A nanobody against Citrobacter Fumarase D, substitution by substitution

We start with a 124-residue nanobody set against Fumarase D from Citrobacter. Every structure you meet here, and every change in binding, comes from computation rather than experiment.

The target, possibly just one domain of the protein: MSLQDEVRAYEIYAEMCQIVGDAVFGMVAAGHETKKVAIADVLRTEILRKDKWDERQIQMMELAVKLLEE

The starting nanobody: QVQLQESGGGLVQAGGSLRLSCAASGRTSDIVTMGWFRQAPGKEREFVAAIRWRNGVTYDADSVKGRFAISRDNAKNTVYLQMNSLKPEDTAVYYCAADGGFILGFRPKHYDYWGQGTQVTVSS

Co-folded model of the target and the binder:
């Protein structure tokens, strides 16, 4: 794996974490519980909003759902 | 459904102040975030400020930080934009926006509900 491949992989992971973190803080602000199932459900709802989020953001949400449900 | 109505726009001299209001009606319990955007002639609509409805945490664009303040009155279902130290560059139509999603967005496409806008003109 090249150095460029390692940097890209870390950037993808960091980007995914930012999306999940923002979702969790939004849920907390709304008084919503934040168990991993609830977070995954929120992300699944957002994944349907292709008018809001670009393909990369949707892909990051899909990856996060997979990790949360492991 | 959520309906938003802005008020408080007008003509003001540079250095002056203005307070915009946005009243929300309808299914206001669905609102998670409210905010203000603005659009100057020939420019794209840009983020100004947002507030998380239930806990009052605010977010400001760098261009207005220290000069504009977003606030809310939950009893009136109303959000305000206090604009101080106004500059000619602040001249724009100001739009109120609201969203029910939990992920905070800073672009117009991230907000589902919009007012019709109120004109703010800052003369030099």
């Amino acid at each position: 794996m090249s150095l460029q491949d390692e940097v890209r992989a870390y950037e993808i992971y960091a980007e995914m974490c930012q999306i999940v973190g923002d979702a969790v803080f939004g849920m907390v602000a709304a008084g919503h519980e934040t168990k991993k199932v609830a977070i995954a459900d929120v992300l699944r709802t957002e994944i349907l909003r292709k008018d809001k989020w670009d393909e990369r953001q949707i892909q990051m949400m899909e990856l996060a759902v997979k990790l949360l449900e492991e | 459904q959520v309906q938003l109505q802005e008020s408080g726009g007008g003509l003001v001299q540079a250095g002056g102040s203005l307070r915009l209001s946005c009243a929300a009606s309808g299914r206001t319990s669905d609102i998670v975030t409210m905010g203000w955007f603005r659009q100057a002639p020939g420019k794209e609509r840009e983020f100004v400020a947002a507030i998380r409805w239930r806990n009052g945490v605010t977010y400001d664009a760098d261009s207005v930080k220290g000069r504009f303040a977003i606030s809310r009155d939950n009893a009136k279902n109303t959000v305000y934009l206090q604009m101080n130290s106004l500059k000619p560059e602040d001249t724009a139509v100001y739009y109120c926006a609201a969203d029910g999603g939990f992920i905070l967005g800073f672009r117009p496409k991230h907000y589902d509900y919009w007012g019709q806008g109120t004109q703010v003109t800052v003369s030099s």

Residues are numbered sequentially along each chain, not by an antibody scheme. The nanobody sits on the target through CDR2 and CDR3. From CDR2, R52 forms a salt bridge with target D22, while R54 and N55 lie against target A30 and A29. In CDR3, F102 and I103 rest on a largely helical surface, and the backbone of L104 hydrogen-bonds to target D22. Binder D99, K109, H110 and D112 meet the target loop that carries R49, K52 and W53.

Each variant is compared with the parent sequence, meaning the best design so far.

1. We begin in CDR2 with N55Y, which leaves predicted binding about the same. The asparagine touches target A29; the tyrosine reaches V28 as well, and binder R52 picks up a hydrogen bond to the backbone of target D22. This spot seems to have room for a ring without rewarding it, and the parent sequence stays.

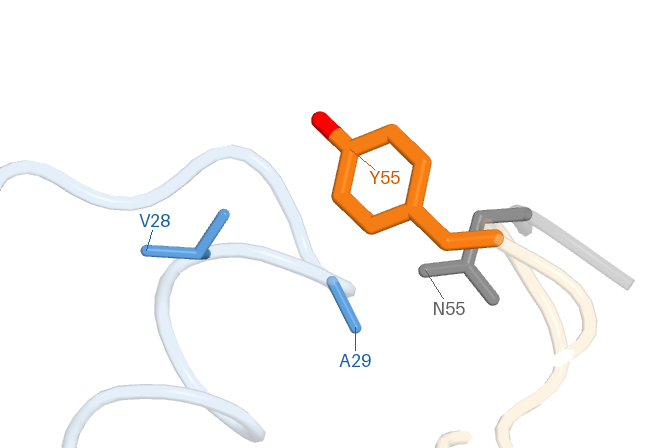
N55Y beside target V28 and A29, with the old side chain in gray, the new one in orange and target residues in blue. These views use one predicted model apiece and draw its polar contacts as dashes; the discussion ignores those that don't recur across predictions.

2. Next come R54L in CDR2 and I103K in CDR3, and together they are predicted to bind worse. In the parent sequence, R54 lies against target A30 and hydrogen-bonds to its backbone, while I103 nestles against target A23, E46 and W53. The variant cannot be placed reliably on the target. A leucine side chain cannot donate that hydrogen bond, and lysine brings charge to a partly nonpolar site, but we cannot divide the blame. Both are dropped.

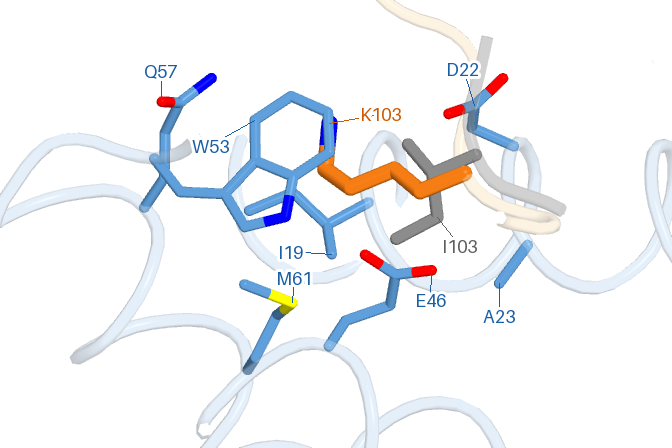
I103K with target I19, D22, A23, E46, W53, Q57 and M61.

3. I103Y, this time alone in CDR3, is a poorer predicted binder. The isoleucine's contacts with target A23, E46 and W53 give way to an uncertain binding geometry. Tyrosine is longer and carries a rigid ring, so a reasonable inference is that space here is limited. We keep isoleucine.

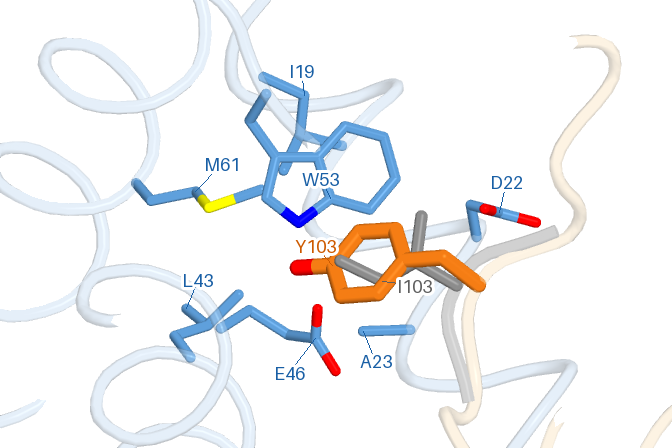
I103Y among target I19, D22, A23, L43, E46, W53 and M61.

4. Further along CDR3, K109W has an essentially neutral predicted effect. Like the lysine, the tryptophan leans on target K52, and it adds a hydrogen bond to that residue's backbone. Elsewhere, though, target D22 loses its salt bridge with binder R52 and its hydrogen bond with the L104 backbone. Gains and losses may cancel, and the parent sequence is unchanged.

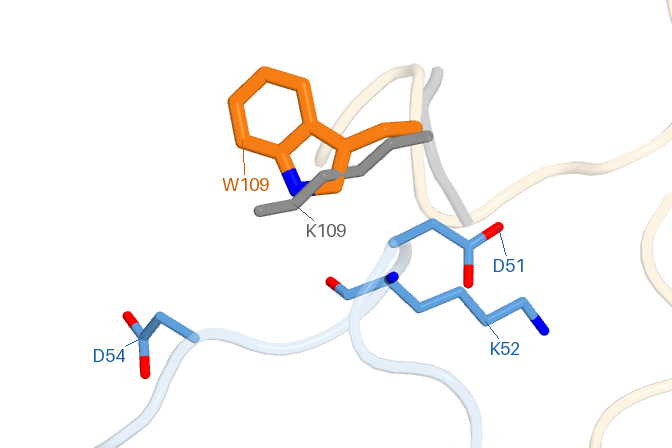
K109W next to target D51, K52 and D54.

5. F102L, in CDR3, is predicted to destabilize the complex. The phenylalanine spreads over target G26, M27, A30, H32 and V42; with leucine, no dependable arrangement emerges. Glycine and alanine leave a shallow space on a helix that suits a flat ring. Leucine is hydrophobic too, but probably cannot cover it in the same way, so F102 stays.

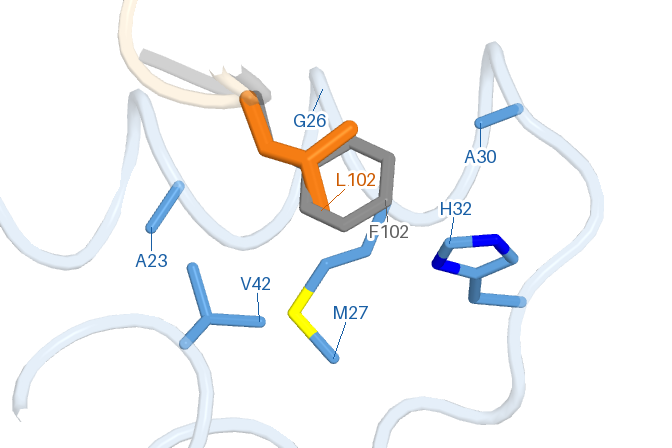
F102L with target A23, G26, M27, A30, H32 and V42.

6. Now we pair D99G with F102Y, both in CDR3, and the predicted effect is negative. Glycine removes the carboxylate that pairs with target K52, and tyrosine adds a hydroxyl to the ring lying on the mostly nonpolar patch around target M27 and V42. How this variant would sit is unclear. Either substitution could be responsible, and neither is kept.

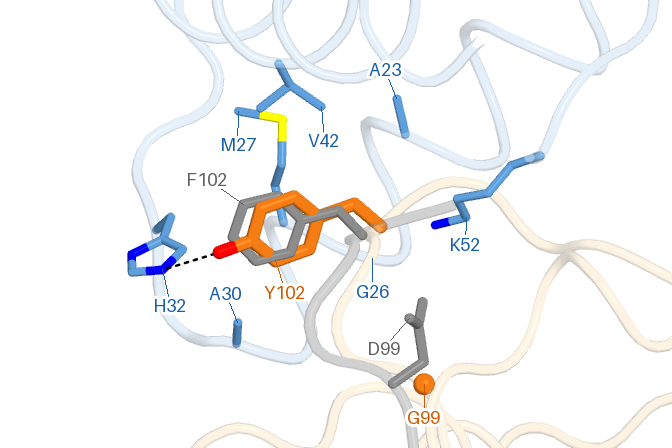
F102Y and D99G with target A23, G26, M27, A30, H32, V42 and K52.

7. R107K and H110Q, again both in CDR3, give a variant that is predicted to bind better. R107 only grazes target Q57, and the lysine has no lasting contact with the target. Glutamine at 110 preserves the histidine's hydrogen bond to the backbone of target K52 and its contact with W53, though it no longer rests against K52. These contacts do not explain the gain, and we cannot credit either substitution alone. Both go into the new parent sequence.

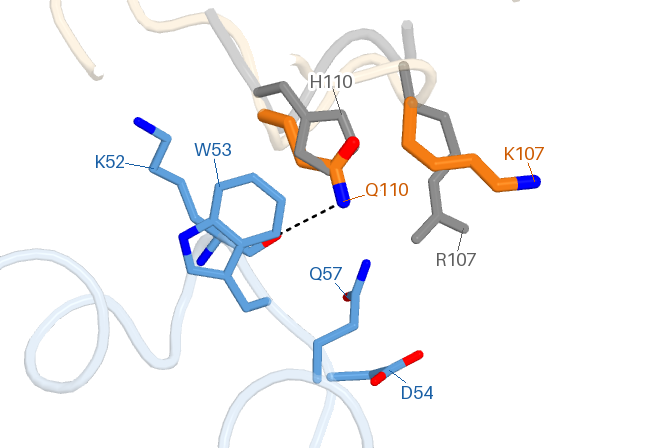
H110Q and R107K near target K52, W53, D54 and Q57.

8. With D99Y in CDR3, we get a poorer predicted binder. The aspartate's salt bridge to target K52 is no longer possible, and the placement of the nanobody becomes doubtful. Both replacements we have seen at 99 remove the negative charge, which suggests that the charge matters, although tyrosine's bulk may also hurt. D99 remains.

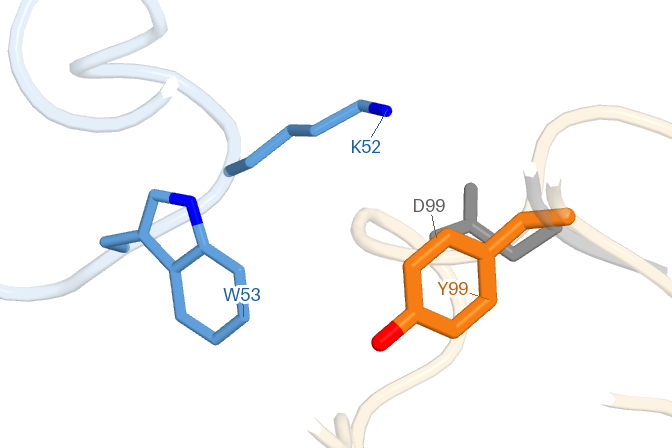
D99Y beside target K52 and W53.

9. D112E, near the end of CDR3, is predicted to bind worse. Aspartate forms a salt bridge with target R49, whereas glutamate holds no steady contact with the target. Notice that the charge is the same. One extra methylene apparently carries the carboxylate out of position, and we stay with aspartate.

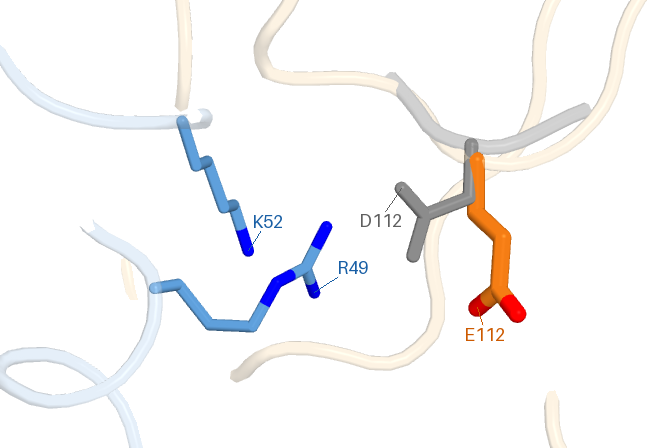
D112E with target R49 and K52.

10. For L104Y, in the middle of CDR3, the predicted effect is negative. With leucine, the binder's backbone hydrogen-bonds to target D22. With tyrosine, that bond is gone and the residue only brushes target D22 and W53. A side chain can influence where its own backbone lies, and the larger ring may shift the loop here. Leucine is retained.

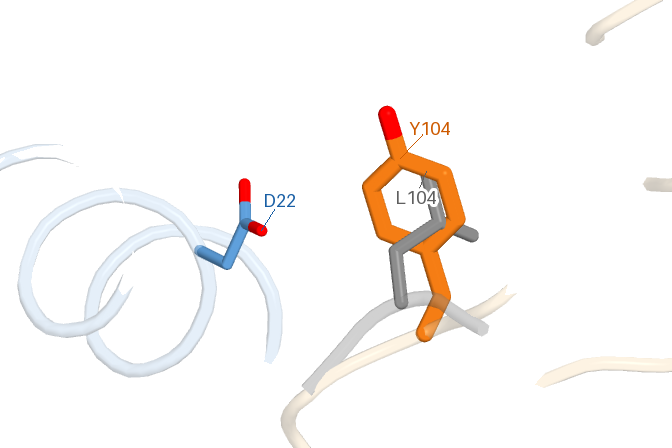
L104Y next to target D22.

11. G101F, in CDR3, is predicted to destabilize the complex severely. The glycine makes only glancing contact with target E46 and K52, and the phenylalanine variant finds no convincing way to sit. A light contact need not mean there is much free space: the ring probably crowds the target or distorts the binder's loop. We leave it behind.

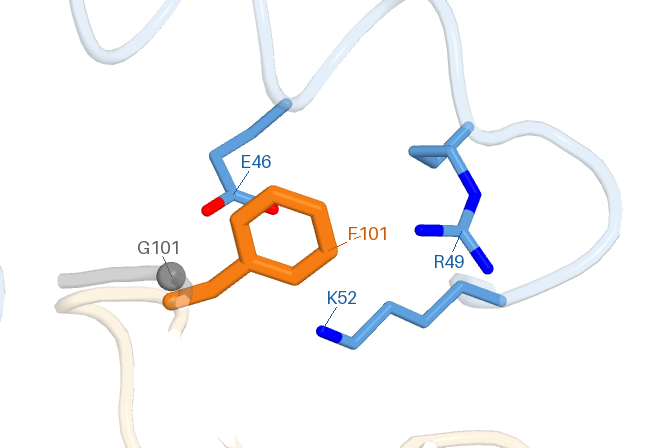
G101F with target E46, R49 and K52.

12. Back at the end of CDR3, D112I is a much poorer predicted binder. Isoleucine cannot make the aspartate's salt bridge with target R49, and the complex has no well-defined geometry. A nonpolar group is an unsuitable partner for arginine's charge. Taken with the glutamate variant, this suggests that position 112 needs both the charge and the short reach of aspartate, which stays.

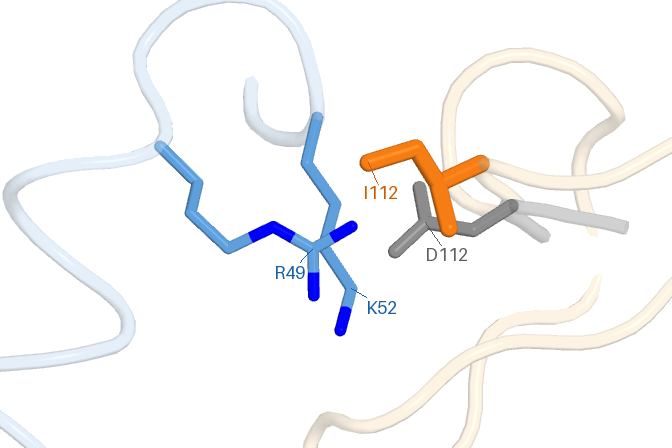
D112I beside target R49 and K52.

13. G101A, in CDR3, is predicted to stabilize the complex. Where glycine skims target E46 and K52, alanine settles against target W53. Its neighbours adjust too: binder K107 gains a salt bridge with target D54, binder D112 gains one with target K52, and binder Q110 trades its hydrogen bond to the K52 backbone for one to target Q57. A methyl group plausibly fills a gap too small for phenylalanine, and may also steady the loop. This becomes the parent sequence.

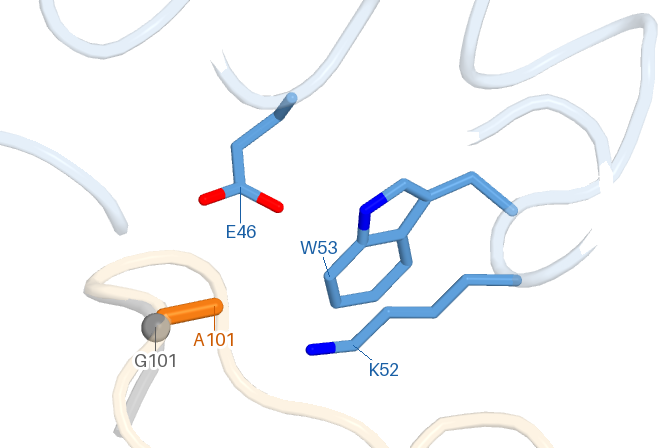
G101A with target E46, K52 and W53.

14. One residue along CDR3, F102P is predicted to bind worse. In the current parent sequence, the phenylalanine covers target A23, G26, M27, A30, H32 and V42. Proline keeps A23, G26, M27 and V42 but loses A30 and H32. Its compact ring seems too short to span the patch, and it constrains the backbone as well. We keep phenylalanine.

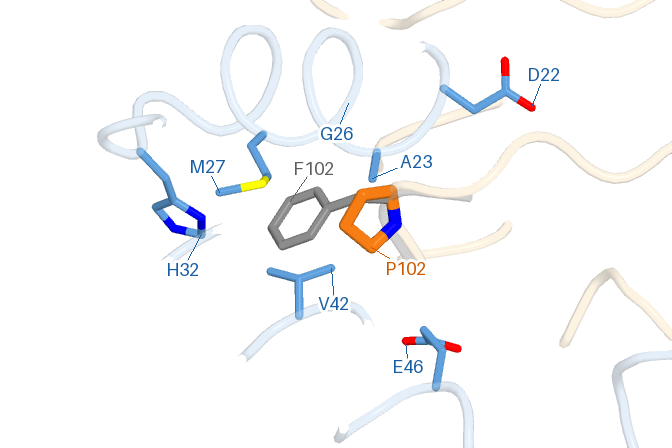
F102P among target D22, A23, G26, M27, H32, V42 and E46.

15. I103V, in CDR3, is a far better predicted binder. Isoleucine here touches target I19, A23, E46, W53 and M61, while valine keeps only E46, W53 and M61. Meanwhile, binder L104 comes to rest on target D22, and binder K107 on target D54. Binder R54 loses its hydrogen bond to the backbone of target A30, and A101 leaves target W53.

The contact changes alone do not account for so large a gain. One reading, consistent with the lysine and tyrosine variants, is that this site is tight, and shedding a carbon lets the loop seat more comfortably. Valine is carried forward.

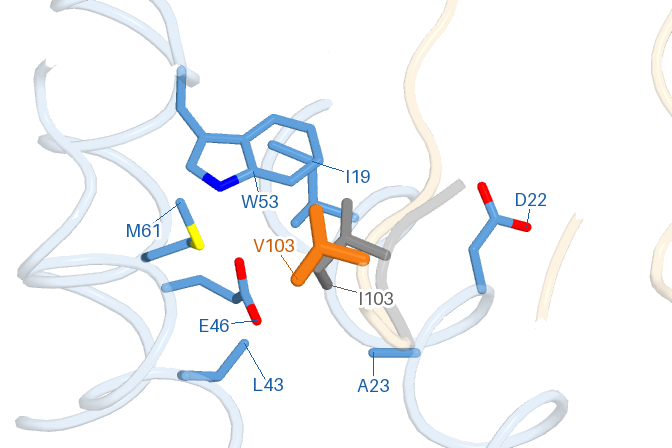
I103V with target I19, D22, A23, L43, E46, W53 and M61.

16. F102I, in CDR3, is predicted to bind far worse. The ring's broad contact with target A23, G26, M27, A30, H32 and V42 is replaced by no trustworthy placement at all. As with leucine and proline, an aliphatic side chain seems unable to stand in for the flat aromatic surface. The parent sequence is kept.

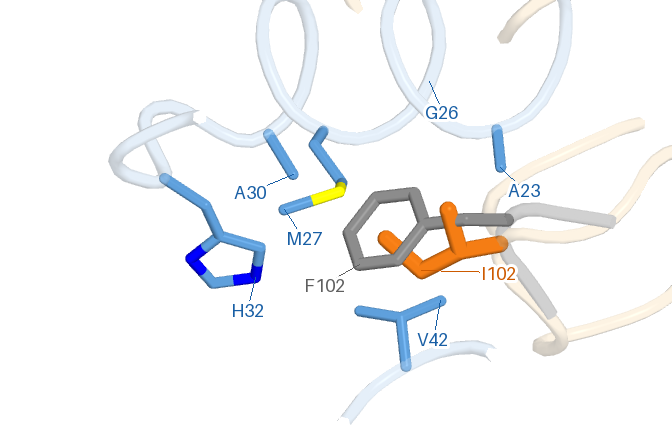
F102I with target A23, G26, M27, A30, H32 and V42.

So the best design is variant 15, which carries G101A, I103V, R107K and H110Q, all in CDR3. It is predicted to bind far better than the starting nanobody, and its interface is modelled with confidence.

Its sequence: QVQLQESGGGLVQAGGSLRLSCAASGRTSDIVTMGWFRQAPGKEREFVAAIRWRNGVTYDADSVKGRFAISRDNAKNTVYLQMNSLKPEDTAVYYCAADGAFVLGFKPKQYDYWGQGTQVTVSS

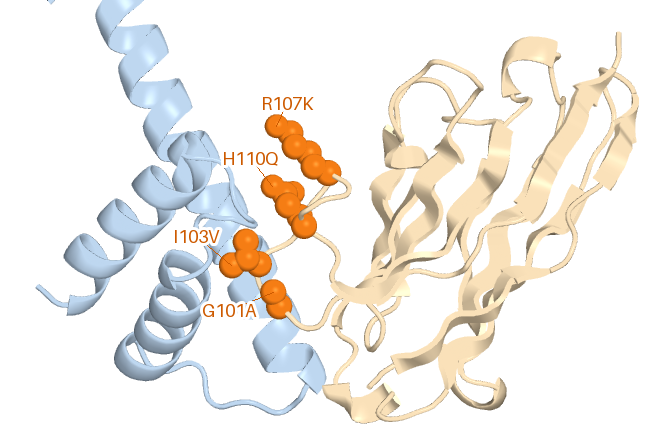
The whole final complex, with the target in pale blue, the binder in pale orange and the side chains that differ from the start as orange spheres.

What, then, does this target want from a binder? On the helical surface, the predictions favor a snug fit in CDR3. They favor phenylalanine at 102, spanning the target patch from A23 to V42, with small nonpolar residues on either side: alanine at 101, which ends up against target E46, and valine at 103, against target E46, W53 and M61. Leucine at 104 lies on target D22, which also hydrogen-bonds with binder R52 and Y59.

At the target's charged loop, the predictions favor well-placed opposite charges: binder D99 for target K52, and binder D112 for target R49 and K52. In the final model, binder K107 and K109 pair with target D54, and binder Q110 lies against target K52 and W53 while hydrogen-bonding to Q57, though the separate worth of these contacts is not established.

The predictions argue against large rings at 99, 101, 103 and 104, against aliphatic replacements for F102, and against lengthening D112 or removing its charge. Extra bulk at 55 or 109 is tolerated but brings no clear predicted benefit. On this target, matching the size and shape of each site appears to count for more than adding contacts.